Scientist: An isoleucine stands out at this site, in a loop rich in glycine and alanine. The target is a DUF2914 domain-containing protein from Nannocystis: MFERLPVGIHDEPPVGAIGASGIHVDKIWVGQAYEREGCTGESDKFSLSKHGAVNVCFRVVHSRVEEKVDVLWEKDGELFRRRAMQIPELHAYRTRAYLVLRREYIGSWKARVVSVDGIELAAASFAVVE

The starting design is an 81-residue helical minibinder: GSSEYLSEEDYYETILAIARLQKLGREGDFEGAEEVIKEFAGDKAALELMKRYFKKYVPQYLSKEAREKVYNLVKEELKKQ

Predicted complex (target, then binder):
């Protein structure tokens, strides 16, 4: 269901591009845990000895139809994993993608949220270290 | 900033216009971009939303130069309001 919003109070500008359907992301952040519709322990660096997972939280705005996005996980500049996610017909939808940490995941990471028409809606970078 | 109210339908139409402006800016079609912006003449709330979307956030899809050109076109139309 769409929510009525006054301009400038409730909507934030997109943090990336806008897909042809109007779909965009207005907030993306990375955290150590996921609680109550959001990431907590915001960080861009994660240690195998301290953290079990990396959570990438984002808010998808103004999808008037149910549609899909892909989360592309890139490690050291190369595509590592692609995960499809369904976005319901809601004006603002908070969700997360996550990565359970393993030793072979040490490196430099980027998570890209991409629309069905190939538009990068958002991206977040983080590092995994010992 | 201060807000101006948009109905759900006007907000959606403005978001679609912003998506078109991204594409036109990427293609270097700034005459087309100006035409899209002028369709919203008299709709200050829509133009303010366009301005916000092109001011600070640089989408990976659009170069900094192209974004600034679209931003300036929106600002010029706003001056006429």
């Amino acid at each position: 269901m769409f929510e009525r919003l006054p301009v400038g109070i409730h909507d934030e500008p997109p943090v990336g591009a806008i897909g042809a359907s109007g779909i965009h992301v207005d907030k993306i952040w990375v955290g150590q845990a996921y609680e109550r519709e959001g990431c907590t322990g915001e960080s861009d660096k994660f240690s195998l000895s301290k953290h079990g997972a990396v959570n990438v939280c984002f808010r998808v705005v103004h999808s008037r139809v149910e549609e899909k996005v892909d989360v592309l996980w890139e490690k050291d500049g190369e595509l590592f994993r692609r995960r499809a996610m369904q976005i319901p017909e809601l004006h603002a939808y908070r969700t997360r993608a996550y990565l359970v940490l393993r030793r072979e995941y040490i490196g430099s990471w980027k998570a890209r949220v991409v629309s069905v028409d190939g538009i990068e809606l958002a991206a977040a970078s983080f590092a995994v270290v010992e | 900033g201060s807000s101006e109210y948009l109905s759900e339908e006007d907000y959606y139409e403005t978001i679609l216009a912003i998506a078109r402006l991204q594409k036109l800016g990427r293609e270097g079609d700034f005459e087309g971009a100006e035409e899209v912006i002028k369709e919203f003449a008299g709709d200050k709330a829509a133009l303010e939303l366009m301005k916000r979307y092109f001011k600070k956030y640089v989408p990976q899809y659009l170069s900094k130069e192209a974004r600034e050109k679209v931003y300036n076109l929106v600002k010029e139309e706003l001056k006429k309001q």

Colleague: Every structure and outcome here is a prediction, with no affinity measurement behind it. Each mutant alters the binder and is compared with the reference, the best design so far.

Scientist: What about E to R at position 4 and Y to S at position 5? These loop residues graze target V7 and rest on target P6, respectively.

Colleague: Predicted affinity is essentially unchanged, so the reference stays. R4 finds no steady partner and S5 only brushes target V7, suggesting that the ring is dispensable.

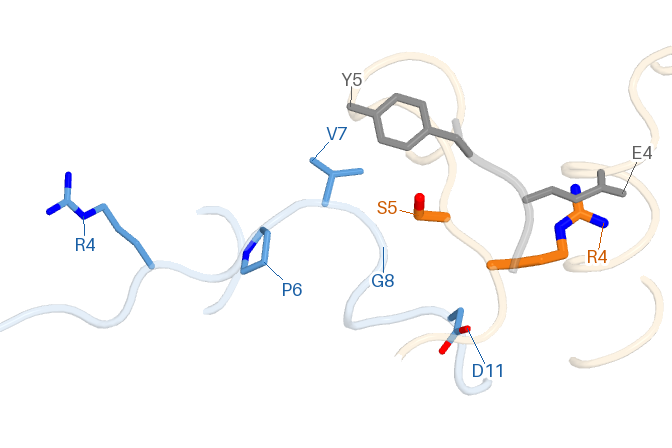
E to R at position 4 and Y to S at position 5 near target P6 and V7, with old side chains gray, new ones orange and target residues blue. Throughout, dashed lines are the polar contacts of just the one model drawn; some don't hold up in repeat predictions, and the text doesn't count them.

Scientist: Take I to S at position 15, Q to M at position 22 and Y to M at position 57. I15, in helix 1, contacts target I18, G22 and H24; Q22 meets target A17 and I18; Y57 touches target P13.

Colleague: That is expected to hurt, and no reliable pose emerges. Serine probably gives up useful hydrophobic packing, though any of the three could be responsible.

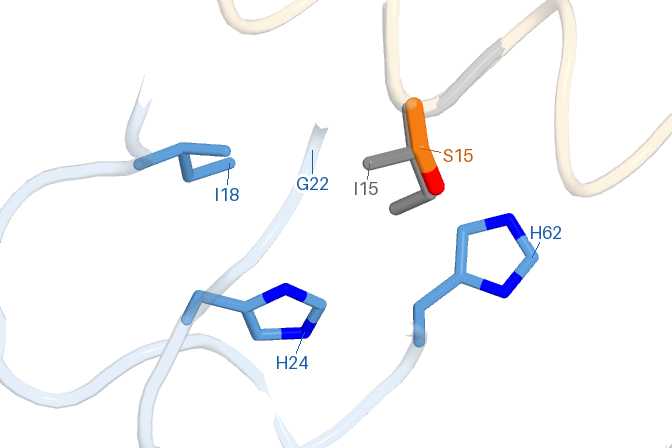
I to S at position 15, overlaid on the earlier pose, near target I18, G22 and H24.

Scientist: And Y to F at position 12, L to Y at position 49 and V to P at position 58? Only Y12 has steady contacts, with target H62 and R64.

Colleague: Predicted affinity rises, making this the reference. F12 keeps those partners without the hydroxyl, and Y49 grazes target P13 and P14. The pose shifts and binder Y11 gains a hydrogen bond to target H24, so the benefit may be indirect.

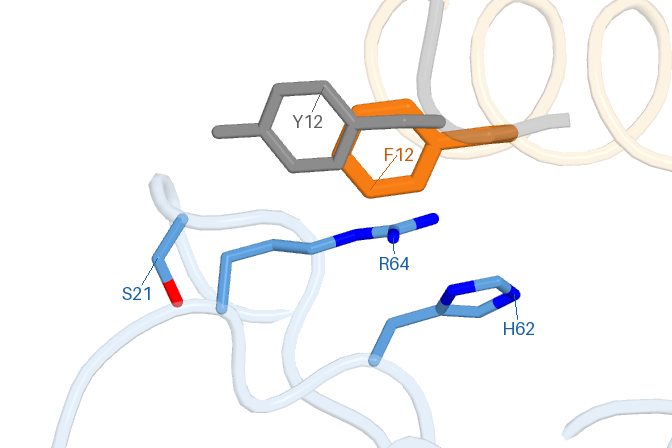
Y to F at position 12 beside target H62 and R64.

Scientist: How about E to K at position 9 and A to K at position 19, in helix 1? E9 now lacks a steady partner; A19 sits against target I18.

Colleague: Predicted affinity falls sharply. With no dependable pose, I cannot tell which lysine matters.

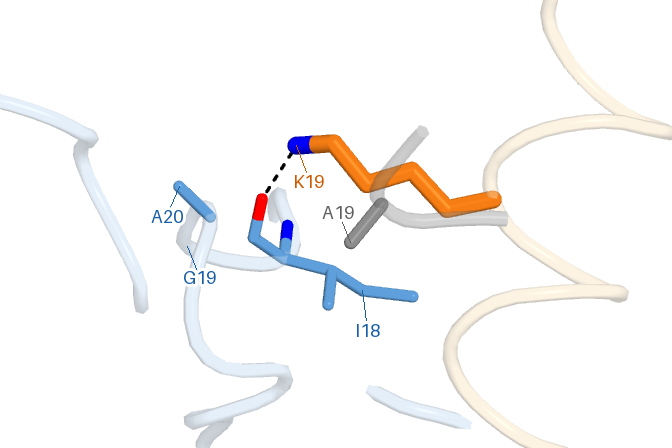
A to K at position 19 near target I18, G19 and A20.

Scientist: Consider S to R at position 2, A to L at position 19 and R to M at position 52. Of these, only A19 holds a contact, with target I18.

Colleague: This mutant is far inferior by the score, and its placement is uncertain. Leucine might crowd the loop, but the other mutations confound that reading.

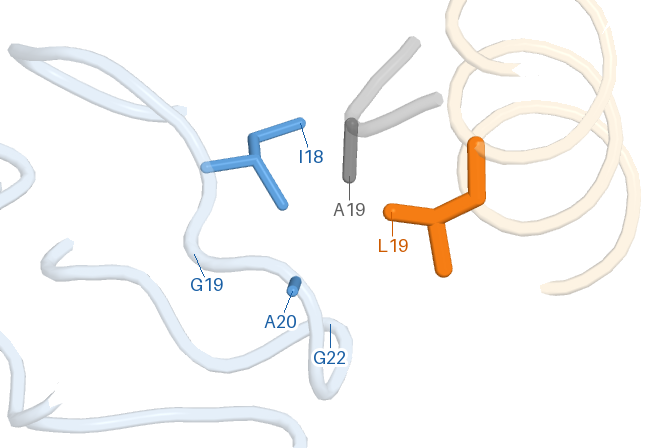
A to L at position 19 near target I18, G19 and A20.

Scientist: What of F to D at position 12, L to T at position 16 and Y to M at position 49? F12 lies on target H62 and R64, L16 skims target A20 to G22, and Y49 skims target P13 and P14.

Colleague: Predicted affinity is much lower, with no convincing pose. Aspartate could pair with arginine, but probably cannot replace a ring's broad packing surface.

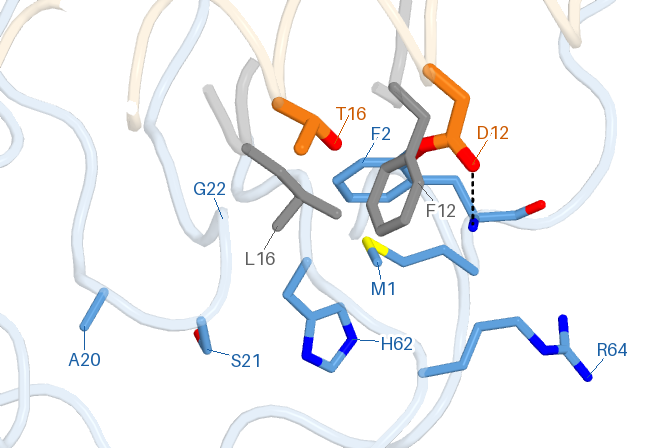
F to D at position 12 and L to T at position 16 near target G22, H62 and R64.

Scientist: Suppose E to K at position 8, F to Y at position 12 and Y to E at position 49. E8 has no steady partner, F12 meets target H62 and R64, and Y49 grazes target P13 and P14.

Colleague: Predicted affinity decreases. K8 brushes target E3 and L5, Y12 retains only target R64, and E49 holds nothing. Binder Y11's lost hydrogen bond to target H24 may contribute.

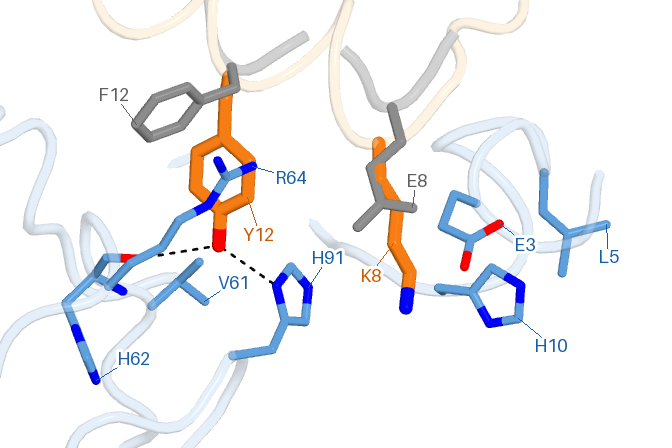
E to K at position 8 and F to Y at position 12 near target E3, H62 and R64.

Scientist: And L to A at position 6, F to I at position 12 and Y to F at position 61? L6 skims target L5 to V7, F12 contacts target H62 and R64, and Y61, in a loop, contacts target A17 and I119.

Colleague: These are expected to hurt. A6 still skims, but I12 loses its partners and F61 keeps only target A17. Hydrophobicity alone seems insufficient at position 12.

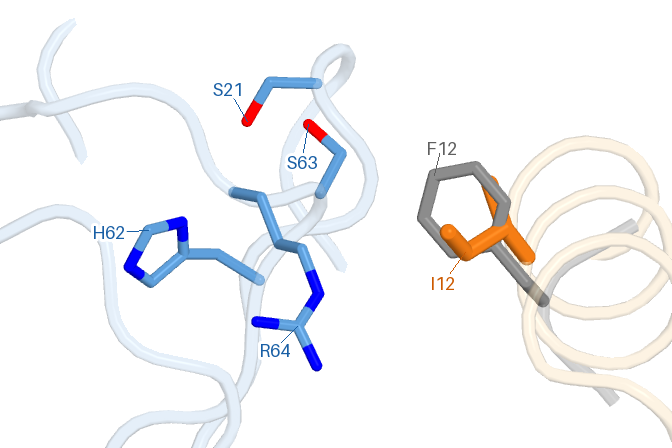
F to I at position 12 near target H62 and R64.

Scientist: Take E to A at position 4, A to V at position 19 and Y to W at position 53. E4 is free and A19 touches target I18. Y53, in helix 3, rests on target P14 and I18 and hydrogen-bonds to the target's G16 backbone.

Colleague: Predicted affinity falls steeply, and the pose is unresolved. Tryptophan adds bulk and removes the hydroxyl, a plausible but unisolated cause.

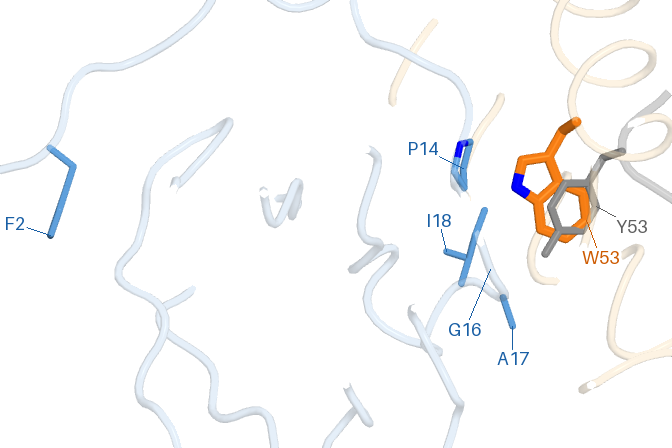
Y to W at position 53 near target P14, G16 and I18.

Scientist: What about G to D at position 1 and Y to F at position 49? G1 is free; Y49 grazes target P13 and P14.

Colleague: Predicted affinity holds level, and the reference stands. D1 stays free, while F49 settles onto both prolines in a shifted pose. Closer packing need not bring a gain.

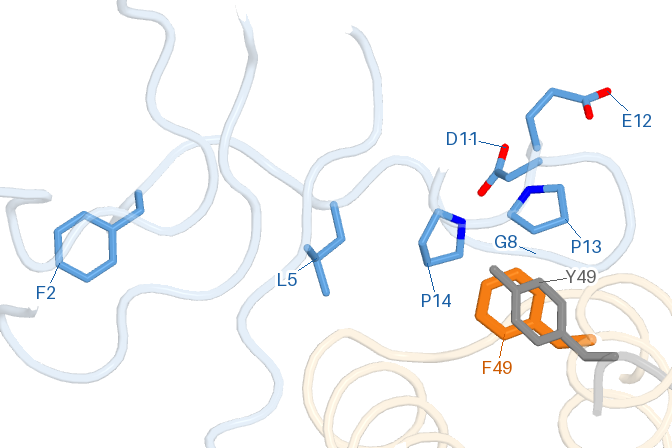
Y to F at position 49 beside target P13 and P14.

Scientist: And A to K at position 19 with G to S at position 32? A19 touches target I18; G32, in helix 2, has no steady partner.

Colleague: Predicted affinity is far lower, with no trustworthy pose. Either lysine fits poorly in this setting or serine disturbs the binder's fold.

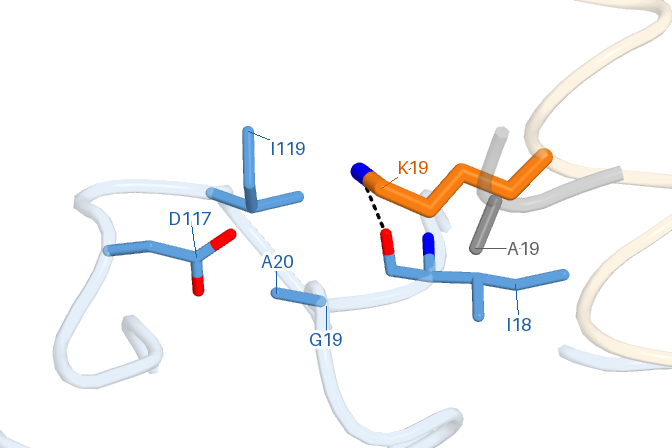
A to K at position 19 near target I18, G19 and A20.

Scientist: Consider A to K at position 19, A to L at position 45 and Y to L at position 57. A19 touches target I18; the others lack steady contacts.

Colleague: Predicted affinity increases greatly, and this becomes the reference. In a shifted pose, K19 lies along target I18 and G19, hydrogen-bonding to the former's backbone. L45, in helix 3, reaches target I9, and L57 meets target G16. Lysine's value apparently depends on its companions, whose packing may support this pose.

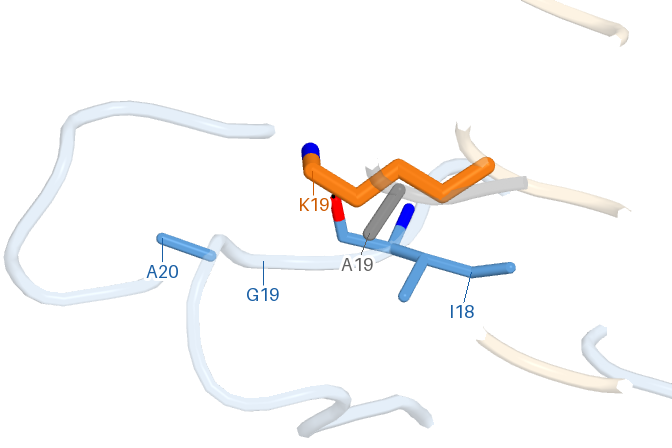
A to K at position 19 beside target I18 and G19.

Scientist: How about L to F at position 6, E to R at position 13 and K to R at position 56? Only L6 touches the target, lightly, at L5 and V7.

Colleague: That is expected to help, and all three carry forward. F6 rests on target V7, and their backbones hydrogen-bond. Neither arginine finds a steady partner, so the ring is the likeliest contributor.

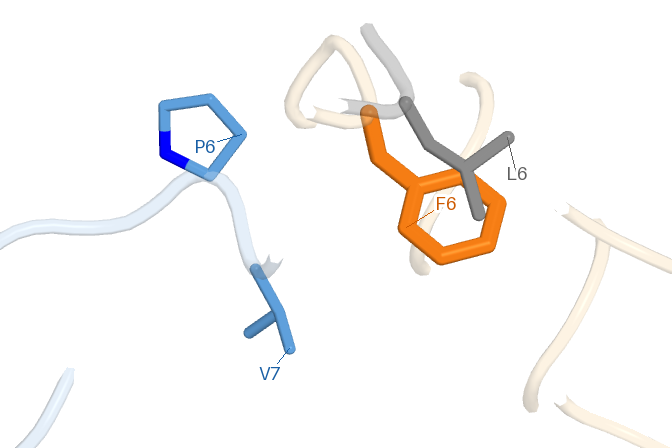
L to F at position 6 beside target P6 and V7.

Scientist: Suppose L to T at position 16, K to S at position 19 and Y to N at position 61. L16 skims target A20 and G22, and K19 spans target I18 to A20. Y61 covers target G16, A17 and E120, hydrogen-bonding to the glutamate.

Colleague: Predicted affinity decreases sharply. T16 loses touch and N61 keeps only target A17. S19 meets target I18 and bonds to the target's G19 backbone, but the shorter side chains probably cover too little surface.

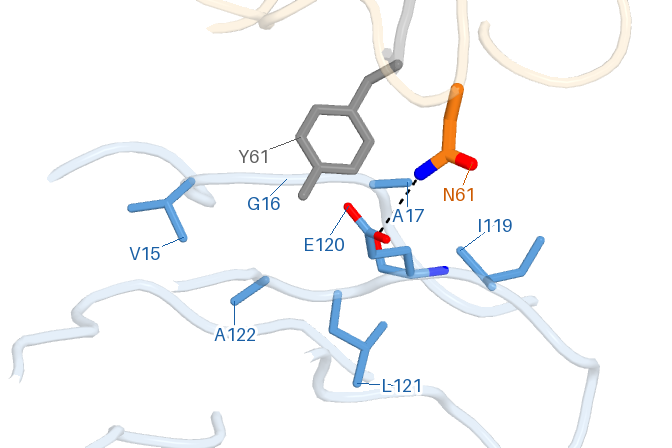
Y to N at position 61 near target G16, A17 and E120.

Scientist: And S to D at position 7, F to I at position 12 and Y to F at position 61? S7 is free, F12 now contacts target G22, H62, S63 and H91, and Y61 bonds to target E120.

Colleague: The mutant is greatly inferior by the score. D7 stays free, I12 trades its partners for target F2, and F61 keeps its packing without the hydrogen bond. Both losses may count.

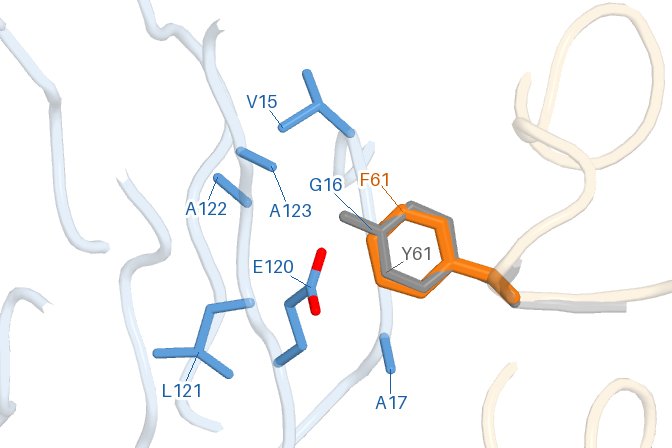
Y to F at position 61 near target G16, A17 and E120.

Scientist: Take F to M at position 12, I to L at position 15 and L to I at position 45. F12 sits by target H62 and H91; I15 contacts target P14, I18, G22 and H24; L45 touches target I9.

Colleague: Predicted affinity is lower. I45 keeps its contact, but M12 holds only target H62, and L15 only target H24 and H62. Side-chain shape appears to matter here.

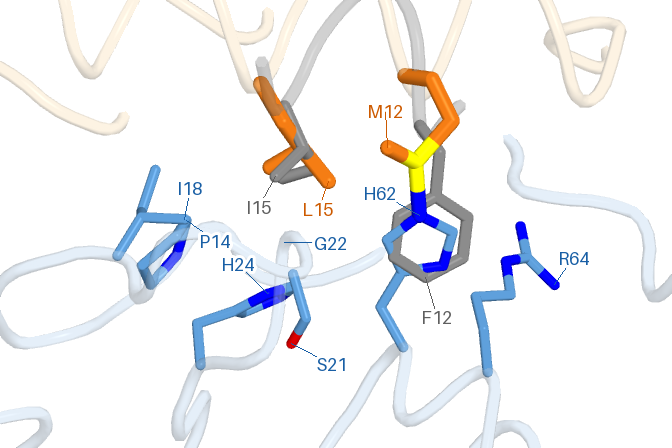
F to M at position 12 and I to L at position 15 near target I18, H24 and H62.

Scientist: What of S to T at position 7, F to R at position 12 and R to H at position 52? S7 is free and F12 lies by target H62 and H91. R52 now touches target I9 and P13 and bonds to the target's backbone at I9 and D11.

Colleague: These are expected to hurt badly, and no firm pose appears. R12 might repel target R64, while histidine may fall short of the backbone.

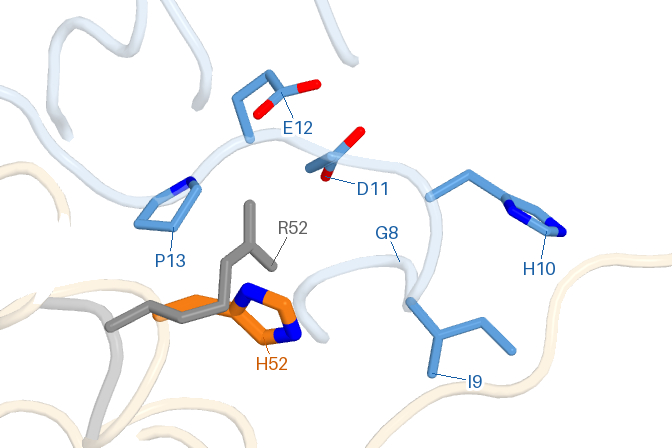
R to H at position 52 near target I9, D11 and P13.

Scientist: And I to L at position 18 with Y to K at position 49? Binder I18 touches target I18. Y49 contacts target V7, P13 and P14 and bonds to the target's E12 backbone.

Colleague: Predicted affinity is higher, so both are kept. L18 adds target P14, while K49 only skims target D11 to P13. Leucine may fit better, or lysine may suit the acidic neighborhood.

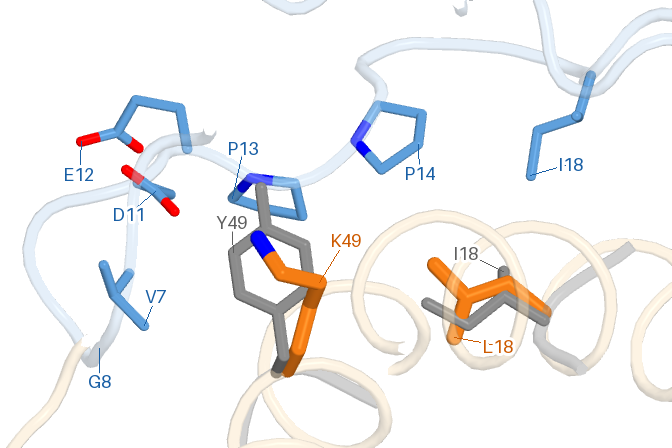
I to L at position 18 and Y to K at position 49 near target D11, E12, P14 and I18.

Scientist: Which design is best overall?

Colleague: That last mutant, with predicted affinity far above the start and a confidently modelled interface: GSSEYFSEEDYFRTILALKRLQKLGREGDFEGAEEVIKEFAGDKLALEKMKRYFKRLPPQYLSKEAREKVYNLVKEELKKQ

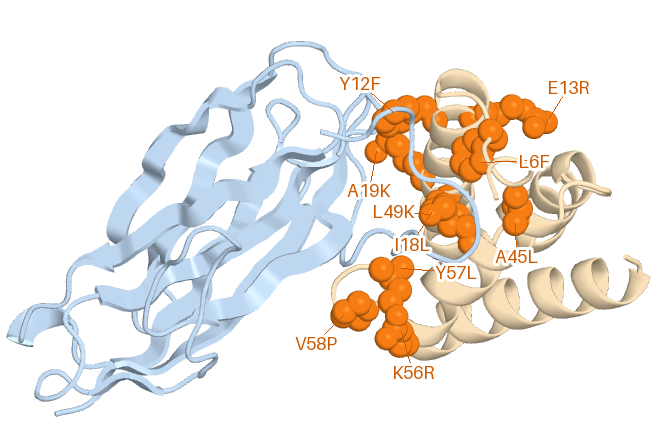
The final complex, with the target pale blue, the binder pale orange and side chains that differ from the start as orange spheres.

Scientist: So what does this target want?

Colleague: The predictions favor nonpolar packing along its loop, secured by hydrogen bonds. Binder I15 and L18 cover target P14 and I18, while F6, L45 and L57 meet target V7, G8 and G16. Binder Y11 and F12 supply rings for the histidines, and E8 forms a salt bridge with target R64.

Long hydrogen-bond donors reach the target's backbone: R52 at D11, Y53 at G16, and K19 at I18, the last favored only in designs carrying L45 and L57. Binder Y61 offers its hydroxyl to target E120.

The predictions disfavor mutants that lose the ring at position 12, alter I15 or replace Y61. Since mutations come in groups, these preferences are inferences.